# An antibody Fv against a PepSY domain

The binder covered a face of a PepSY domain-containing protein from Pseudomonadota, built from strands and their neighbouring loops. Acidic and basic side chains lay there among exposed tyrosines.

Target sequence: MKKITGIAITAWLLALSHALPVSASGDMCTVSMDQWQPRETLQAELEAKGWRIKKIESDDGCYEVYAITENGKRVEAYFNPKTFDLVKSKED

Starting Fv: VH: QVQLVQSGAEVKKPGSSVKVSCKASGGDSNTKLISWVRQAPGQGLEWMGGINAFFGTTNYAQKFQGRVTITADESTSTAYMELSSLRSEDTAVYYCARFRRLKPAFAFWGQGTLVTVSS VL: DIVMTQSPDSLAVSLGERATINCKSSQSLFNSDFNRNALAWYQQKPGQPPKLLIYWASKRASGVPDRFSGSGSGTDFTLTISSLQAEDVAVYYCQQSLQTPYTFGQGTKVEIK

This is the structural model for those sequences.
């Protein structure tokens, strides 16, 4: 004897008022400006590792660093402005 | 806001050279990733080469290797393109344009410099 | 070198109608580091430099009207002008920005019918 209590599956129609998942592809850094650490702090950390900094700029939500690494390599490197994690590096 | 302002139009004889300047102002302080793109009358766009001004490193399209020299002066925020051994088919508008790596495209263009090569 | 081929070479469209321009590359423009296609679209009017419309195949540049949209992936890309305006009469170029030498399509002239 099957007891099926008719529980209507209420489909929760959440009105998605533009709450689509944010695709992070293409934009490497999406940190809010108020969470950015000073660029001078990044420079000091990289110089302590033996980097010679040519320029640090902010570009598309990242710190963009033009430098010569401790190994003498010319790099264009992108850092998360909150964590200072290396996001991408291109040897020149 | 970055602006790129180029030197004025030039008329040259075959066999001579031309040097076009491109001064960057506003926004970023430098001519970091500047390319040169030309357009012959009624024709499409042709990338000639570019420079990373922070390192002074250059990359040239094979077609122009040996005839084009791209340089930059950081103190004046100015890039230069010199094309030697000019011939009539070098008659074109020469643009400087700034490339952005994270949004890869030429987002900022100079006004163009017409170079006319004629006898 | 990556060869970029546009179609059609010219296009006549009535005001307020849709214009569609196709661009094909000789190899994939997919950039695995960014999970995006390195293709840009430009508008050029007579006597003016090119103006960037679209980057990363589908991203509108700052100040570009919503009627311009880009789509496609791999080797096949499309620029759409959803409702053609008089000021949209121009030549349109696609460009691969994946690797040097950077290369452009031959251009598509858009006119009002």
């Amino acid at each position: 004897m099957k007891k099926i209590t008719g529980i209507a599956i209420t489909a929760w129609l959440l009105a998605l008022s533009h709450a689509l998942p944010v695709s992070a592809s293409g934009d490497m850094c999406t940190v809010s400006m108020d969470q950015w650490q000073p660029r001078e702090t990044l420079q000091a950390e990289l110089e302590a590792k033996g980097w010679r900094i040519k320029k640090i700029e902010s570009d598309d939500g990242c710190y963009e660093v033009y430098a010569i690494t401790e190994n003498g390599k010319r790099v264009e490197a992108y850092f998360n402005p909150k964590t200072f994690d290396l996001v991408k590096s291109k040897e020149d | 806001q970055v602006q790129l302002v180029q030197s004025g139009a030039e008329v040259k004889k075959p066999g001579s050279s031309v040097k076009v300047s491109c001064k960057a102002s506003g926004g970023d302080s430098n001519t970091k990733l500047i390319s040169w793109v030309r357009q012959a009358p009624g024709q499409g766009l042709e990338w000639m080469g570019g420079i990373n001004a922070f390192f002074g490193t250059t990359n040239y399209a094979q077609k122009f290797q040996g005839r084009v020299t791209i340089t930059a002066d950081e103190s004046t925020s100015t890039a230069y393109m010199e094309l030697s051994s000019l011939r009539s088919e070098d008659t074109a508008v020469y643009y400087c344009a700034r490339f952005r790596r994270l949004k890869p495209a030429f987002a900022f263009w100079g006004q163009g410099t017409l170079v006319t090569v004629s006898s | 070198d990556i060869v970029m081929t546009q179609s059609p070479d010219s296009l006549a469209v009535s005001l307020g109608e849709r214009a569609t321009i196709n661009c094909k590359s000789s190899q994939s423009l997919f950039n695995s580091d960014f999970n995006r296609n390195a293709l840009a679209w430009y508008q050029q009017k007579p006597g003016q430099p090119p103006k960037l419309l679209i980057y990363w195949a589908s991203k509108r540049a700052s100040g570009v009207p919503d009627r311009f949209s880009g789509s496609g992936s791999g080797t096949d890309f499309t620029l759409t002008i959803s409702s053609l305006q008089a000021e949209d009469v121009a030549v349109y170029y696609c460009q691969q920005s994946l690797q040097t030498p950077y290369t452009f399509g031959q251009g598509t002239k858009v006119e009002i019918k």

Every structure and outcome here was computed, and no affinity was measured. Numbering runs sequentially along each chain. Binder residues are marked VH or VL, and unmarked residues belong to the target.

At the start, VH CDR-H1 and CDR-H2 lay around Tyr66, CDR-H3 reached Asp60, Glu76 and Tyr78, and VL CDR-L1 met Met28 and Lys88.

## CDR-H1 and the surface around Tyr66

The first candidate changed VH asparagine 30 to phenylalanine, threonine 31 to valine and phenylalanine 55 to leucine, and the modelled interaction got stronger. VH Asn30 had only grazed Lys55, whereas the new ring packed against Tyr66. In a shifted pose, VH Leu55 left Tyr66 to lie along Arg74, Lys90, Glu91 and Asp92, and VH Phe54 gained a backbone hydrogen bond to Arg74. VH Val31 made no steady contact. All three substitutions were carried forward, their separate contributions unknown.

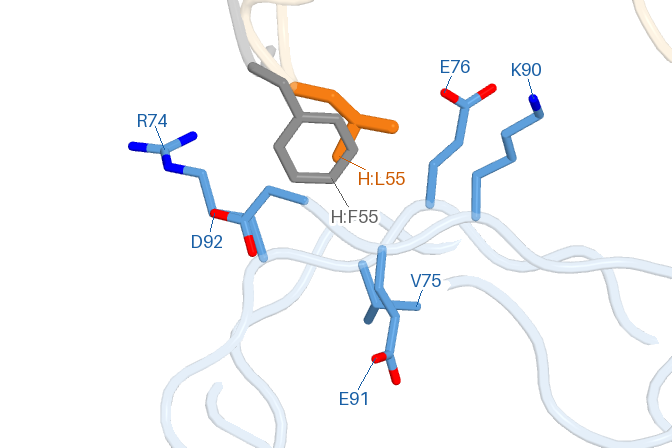
VH phenylalanine 55 to leucine near Arg74, Lys90 and Asp92, with the old side chain gray, the new one orange and target residues blue. The close-ups each come from a single predicted structure, whose polar contacts are dashed; the description keeps to bonds found in a majority of the models.

VH lysine 32 to proline, made alone, was predicted to improve binding. The lysine's salt bridges to Glu57, Asp59 and Glu64 disappeared, but proline kept the packing on Tyr66. As the pose shifted, VH Arg98 paired with Glu57 and VH Glu74 with Arg74. A stiffer loop and these replacement pairings may have outweighed the loss. This became the running best.

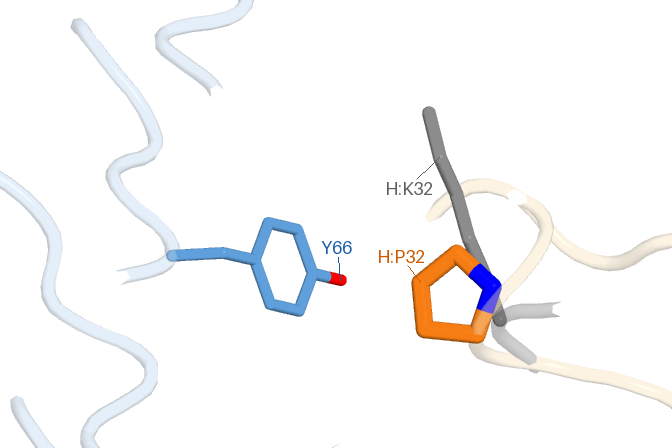
VH lysine 32 to proline beside Tyr66.

Combining VH leucine 33 to arginine, VH arginine 100 to phenylalanine and VL aspartate 33 to glutamate scored below the running best. VH Arg33 bridged to Glu64 and Glu76 but sat near the like charge of Lys90, and VL Glu33 paired with Lys88. Meanwhile VH Phe100 could not keep the bridge to Glu57, and VH Arg101 lost Glu76. The new pairings apparently did not repay the old, and the set was dropped.

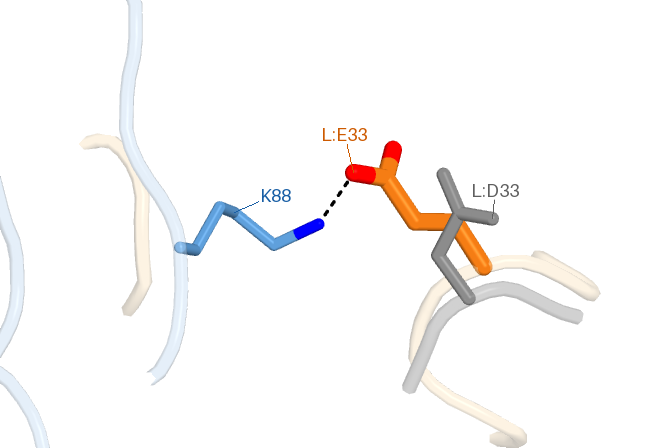
VL aspartate 33 to glutamate beside Lys88.

VH serine 29 to aspartate, VH leucine 33 to proline and VL asparagine 31 to serine were together predicted to be beneficial. VH Asp29 gained a backbone hydrogen bond to Lys54. VH Pro33 packed on Tyr66, which the leucine had hardly reached, taking over from VH Pro32. The pose moved, adding a bridge from VH Arg98 to Glu64, while VL position 31 stayed out of steady contact. Consecutive prolines plausibly steadied CDR-H1, and this design became the running best.

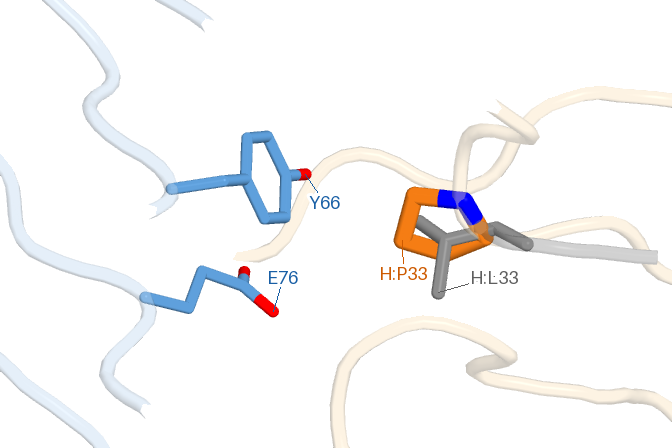
VH leucine 33 to proline near Tyr66 and Glu76.

## CDR-H2 and its neighbours along the strands

With VH phenylalanine 54 to leucine, arginine 101 to tryptophan and leucine 102 to glutamate, the modelled interaction got much weaker. No reliable pose emerged, so only the old contacts could be read. VH Phe54 had rested on Lys54, Tyr66, Ala67 and Arg74, VH Arg101 had paired with Glu76, and VH Leu102 had packed on Tyr78 and Lys88. Disturbing them all was probably too much, and nothing was kept.

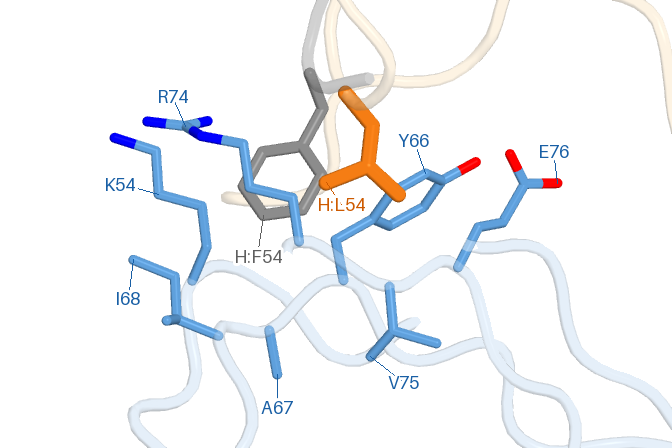
VH phenylalanine 54 to leucine, overlaid on the earlier pose near Lys54, Tyr66, Ala67 and Arg74.

VH proline 33 to phenylalanine, leucine 55 to tyrosine and leucine 102 to tyrosine scored far below the running best and were discarded. This complex could not be placed with confidence either. Large aromatic rings had replaced compact side chains against Tyr66, Val75 and Tyr78, so crowding was a possible cause.

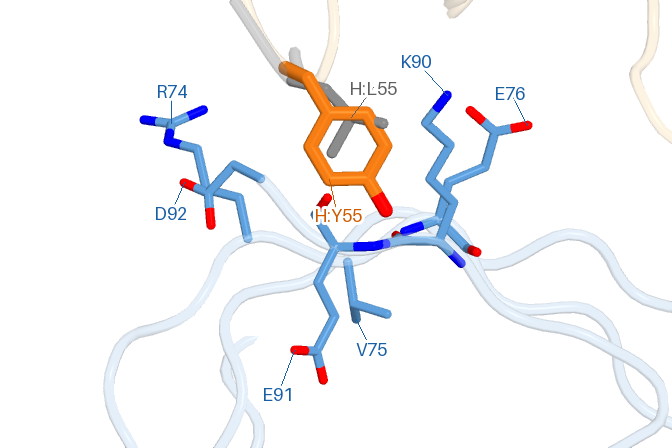
VH leucine 55 to tyrosine, overlaid on the earlier pose near Arg74, Val75 and Lys90.

Restoring three starting residues, VH phenylalanine 30 to asparagine, proline 33 to leucine and leucine 55 to phenylalanine, was predicted to impair binding severely. VH positions 30 and 33 lost their packing on Tyr66, and VH Phe55 returned to that ring. The pose shifted, breaking the hydrogen bonds from VH Asp29 to Lys54 and VH Asn52 to Glu76. The running best stayed, its three residues supported as a group.

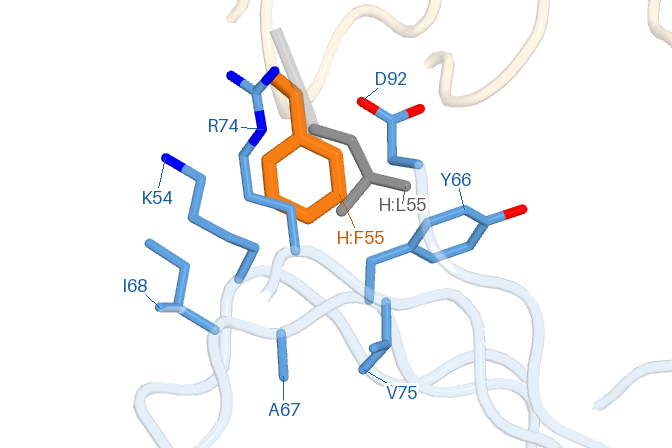
VH leucine 55 to phenylalanine near Tyr66, Ala67, Arg74 and Asp92.

The candidate carrying VH aspartate 29 to serine, proline 33 to tyrosine and phenylalanine 54 to proline was predicted to be strongly deleterious and was set aside. Neither VH Ser29 nor VH Tyr33 held a steady contact. VH Pro54 reached Lys55 and Tyr66 but lost Ala67 and Arg74, and VH Phe30 came off Lys54 and Tyr66. The packing between the two loops seemed to have come undone.

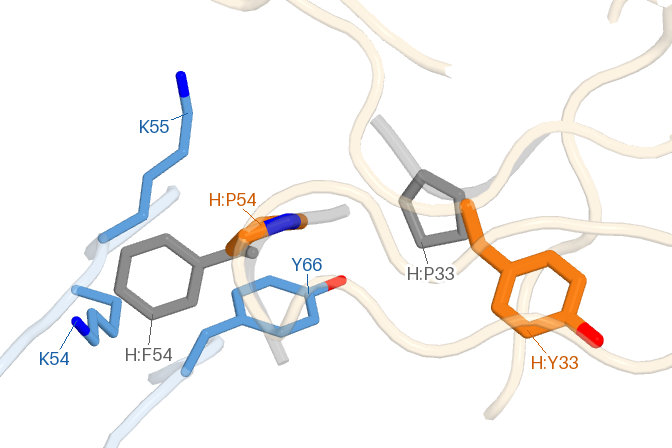
VH phenylalanine 54 to proline and proline 33 to tyrosine near Lys54, Lys55 and Tyr66.

## CDR-H3, the acidic patch and Tyr78

Changing VH proline 33 to leucine, asparagine 52 to alanine and arginine 101 to asparagine made the modelled interaction far weaker. There was no trustworthy pose, and the candidate was dropped. VH Asn52 had hydrogen-bonded to Glu76 and VH Arg101 had formed a salt bridge with it, so that carboxylate may have been left without partners.

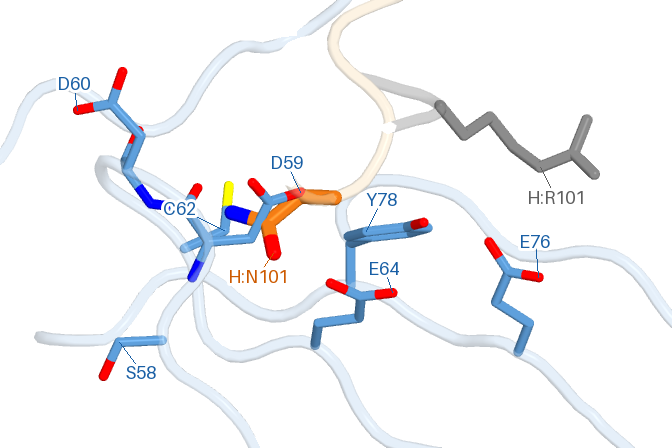
VH arginine 101 to asparagine, overlaid on the earlier pose near Glu64, Glu76 and Tyr78.

VH leucine 55 to threonine, VH leucine 102 to valine and VL tyrosine 55 to phenylalanine were predicted to be very harmful and were not retained. The binding mode was again uncertain. The VL tyrosine had merely brushed Asp60, so suspicion fell on the shorter, beta-branched VH side chains, which might not reach the surfaces around Val75 and Tyr78 that the leucines had covered.

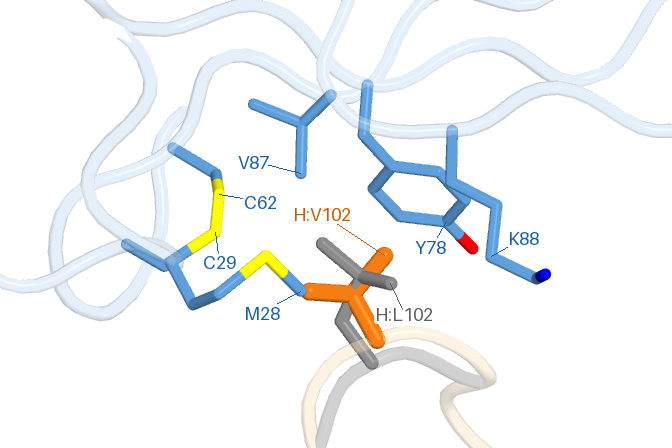
VH leucine 102 to valine near Met28, Tyr78 and Lys88.

VH aspartate 29 to glutamate, VH leucine 102 to phenylalanine and VL phenylalanine 34 to tyrosine scored below the running best, which remained in place. VH Glu29 kept the backbone bond to Lys54, and VH Phe102 spread beyond Tyr78 and Lys88 to Met28, Glu76 and Ser89. However, VH Arg101 lost Tyr78 and VL Tyr34 lost Met28. The larger ring may have gained its contacts at its neighbours' expense.

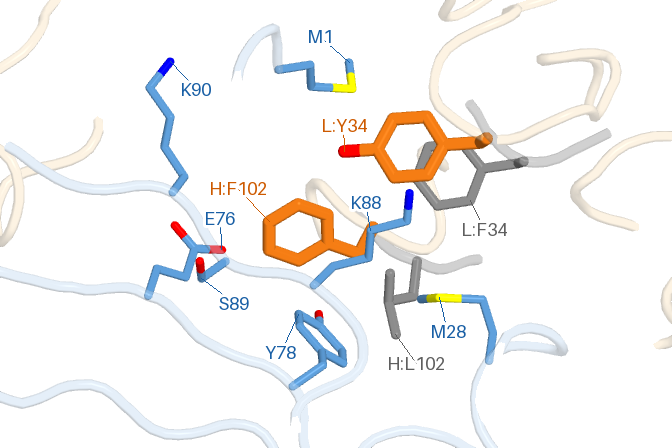
VH leucine 102 to phenylalanine and VL phenylalanine 34 to tyrosine near Met28, Tyr78 and Lys88.

For VH arginine 100 to lysine, VH phenylalanine 106 to leucine and VL arginine 36 to threonine, the modelled interaction got stronger. The VH arginine had bridged Asp59 and Asp60, while the lysine engaged Glu57, Asp59 and Glu64. VH Lys103 picked up Asp59, and VH Arg98 hydrogen-bonded to Tyr66. A better distribution of positive charge was a plausible explanation, although the other two substitutions, with little or no target contact, could have acted indirectly. All three entered the running best.

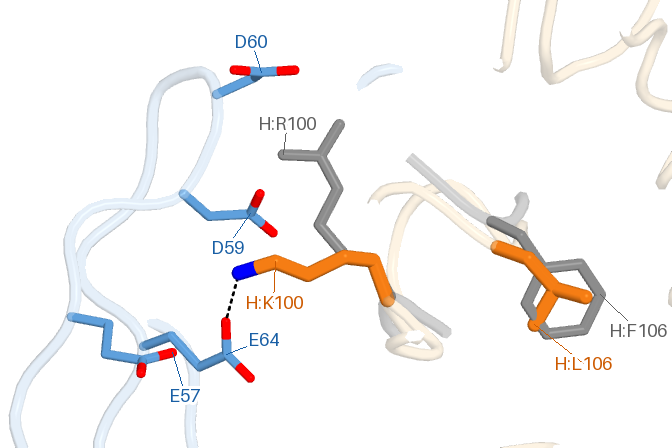
VH arginine 100 to lysine and phenylalanine 106 to leucine, shown with Glu57, Asp59, Asp60 and Glu64.

VH aspartate 29 to leucine, VH leucine 102 to asparagine and VL tyrosine 55 to proline were predicted to impair binding greatly and were rejected. VH Leu29 lost the bond to Lys54, and polar VH Asn102 kept Tyr78 but released Met28 and Lys88. The pose shifted, and VH Arg98 lost Glu57 and Glu64. VL Pro55 made no steady contact, though it could have distorted the framework.

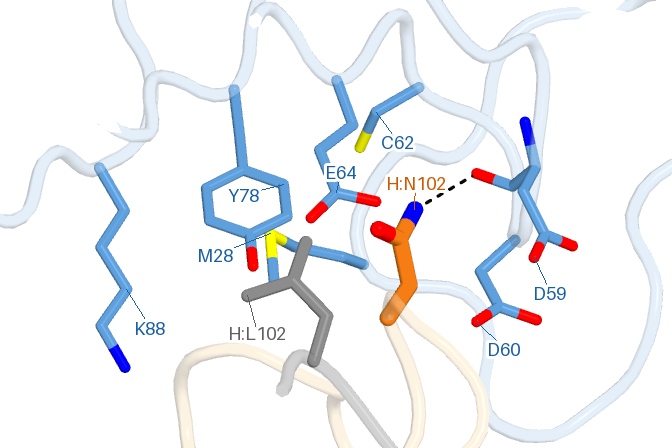
VH leucine 102 to asparagine near Met28, Tyr78 and Lys88.

## The flanks of the site, from Lys54 to Met28

A candidate with VH glycine 27 to glutamate, phenylalanine 30 to aspartate and lysine 103 to arginine scored far below the running best and was not kept. VH Asp30 formed a salt bridge with Lys54 but gave up packing on Lys55 and Tyr66, and VH Pro33 and VH Arg98 also lost Tyr66. VH Arg103 exchanged Asp59 for Asp27, and VH Glu27 found no steady partner. The added charge pairing seemed a poor substitute for covering the tyrosine.

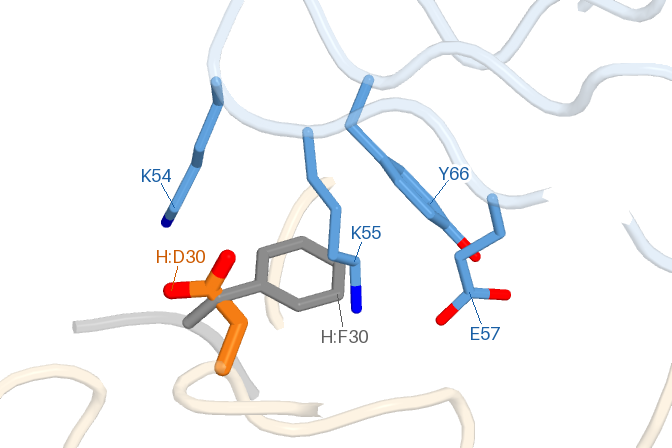
VH phenylalanine 30 to aspartate near Lys54, Lys55 and Tyr66.

VH aspartate 29 to glutamate, VH leucine 55 to tyrosine and VL aspartate 33 to tryptophan were predicted to be highly deleterious, leaving the running best unchanged. VH Tyr55 gave up Val75 but hydrogen-bonded to the backbone of Glu76 and Lys90, and VL Trp33 packed on Ser89 and Lys90. Across the site, VH Glu29 and VH Phe30 both lost Lys54. These exchanges did not readily explain so large a drop.

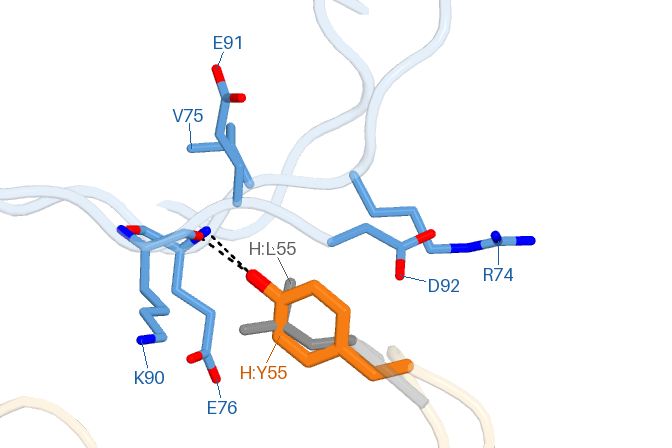
VH leucine 55 to tyrosine near Arg74, Glu76 and Lys90.

On its own, VH leucine 102 to proline made the modelled interaction much weaker, so the leucine stayed. It had spanned Met28, Tyr78 and Lys88, whereas proline reached only Tyr78. VH Arg98 also lost its bond to Tyr66, and VH Arg101 its packing on Lys90. A new bridge from VL Asp33 to Lys88 did not compensate. Both leucine's reach and its backbone freedom probably mattered.

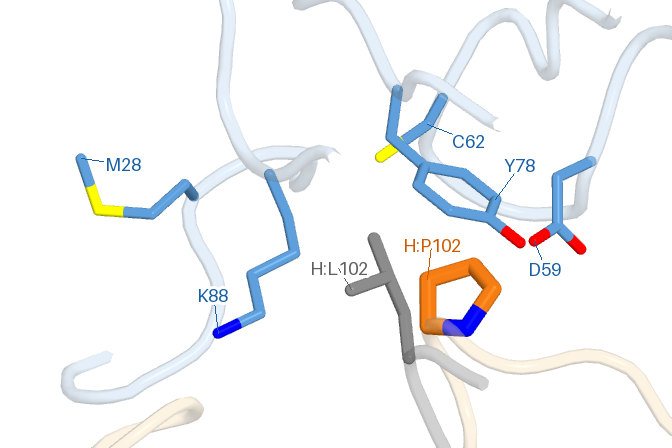
VH leucine 102 to proline near Met28, Tyr78 and Lys88.

VH arginine 101 to valine, VL tryptophan 56 to tyrosine and VL lysine 59 to arginine were predicted to be harmful and were dropped. VH Val101 still packed on Tyr78 and Lys90 and added Lys88, but could not pair with Glu76. The VL substitutions lost the packing on Gly26 and the bridge to Asp27. Any of these losses could have contributed.

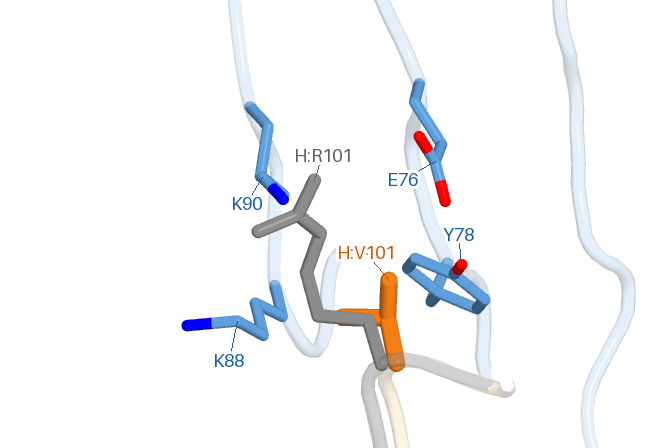
VH arginine 101 to valine near Glu76, Tyr78, Lys88 and Lys90.

VH leucine 55 to tryptophan, VL tryptophan 56 to threonine and VL serine 58 to histidine scored far below the running best and were not adopted. VH Trp55 retained Arg74, Val75 and Asp92 but lost Lys90, while VL Thr56 and VL His58 only skimmed the Gly26 loop. The pose shifted, and CDR-H1 lost contacts with Lys54 and Tyr66, perhaps because the bulky indole displaced the Fv.

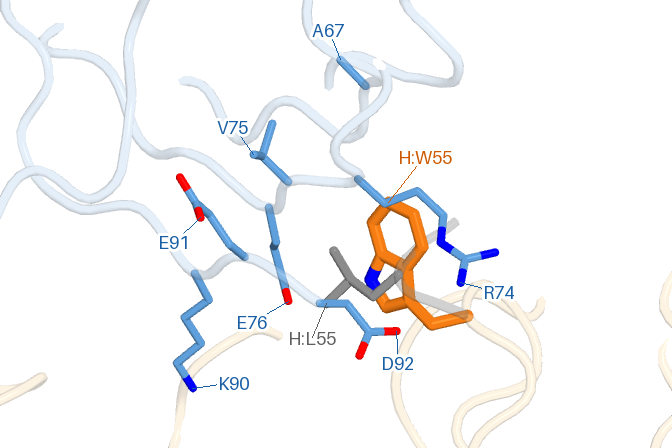
VH leucine 55 to tryptophan near Arg74, Val75, Lys90 and Asp92.

## The whole interface

The best design overall was the candidate that introduced VH Lys100, VH Leu106 and VL Thr36. It also carried VH Asp29, Phe30, Val31, Pro32, Pro33 and Leu55, along with VL Ser31. It scored far above the start, with a confidently predicted interface.

Final Fv: VH: QVQLVQSGAEVKKPGSSVKVSCKASGGDDFVPPISWVRQAPGQGLEWMGGINAFLGTTNYAQKFQGRVTITADESTSTAYMELSSLRSEDTAVYYCARFKRLKPALAFWGQGTLVTVSS VL: DIVMTQSPDSLAVSLGERATINCKSSQSLFSSDFNTNALAWYQQKPGQPPKLLIYWASKRASGVPDRFSGSGSGTDFTLTISSLQAEDVAVYYCQQSLQTPYTFGQGTKVEIK

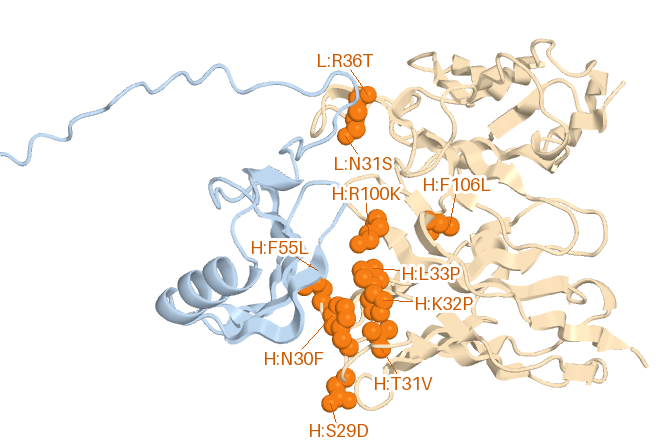
The final complex, with the target pale blue, the binder pale orange and side chains that differ from the start as orange spheres.

The predictions favored close packing around Tyr66 by the aromatic VH Phe30 and Phe54 and the compact VH Pro33, with backbone hydrogen bonds to Lys54 and Arg74. They favored leucine at VH 55, against Arg74, Val75 and Lys90, and at VH 102, across Met28, Tyr78 and Lys88. Basic side chains at VH 98, 100 and 103 complemented Glu57, Asp59, Asp60 and Glu64, while VH Asn52 and Arg101 satisfied Glu76. At the edge, VL Phe34, Trp56 and Lys59 covered the loop from Gly26 to Met28.

Only proline at VH 32 and leucine over proline at VH 102 were supported by single substitutions, and the other preferences were inferred from combinations. On that evidence, the predictions favored avoiding larger, shorter or polar replacements for the two leucines, keeping the positive charges of CDR-H3, and declining extra salt bridges that came at the cost of packing on Tyr66.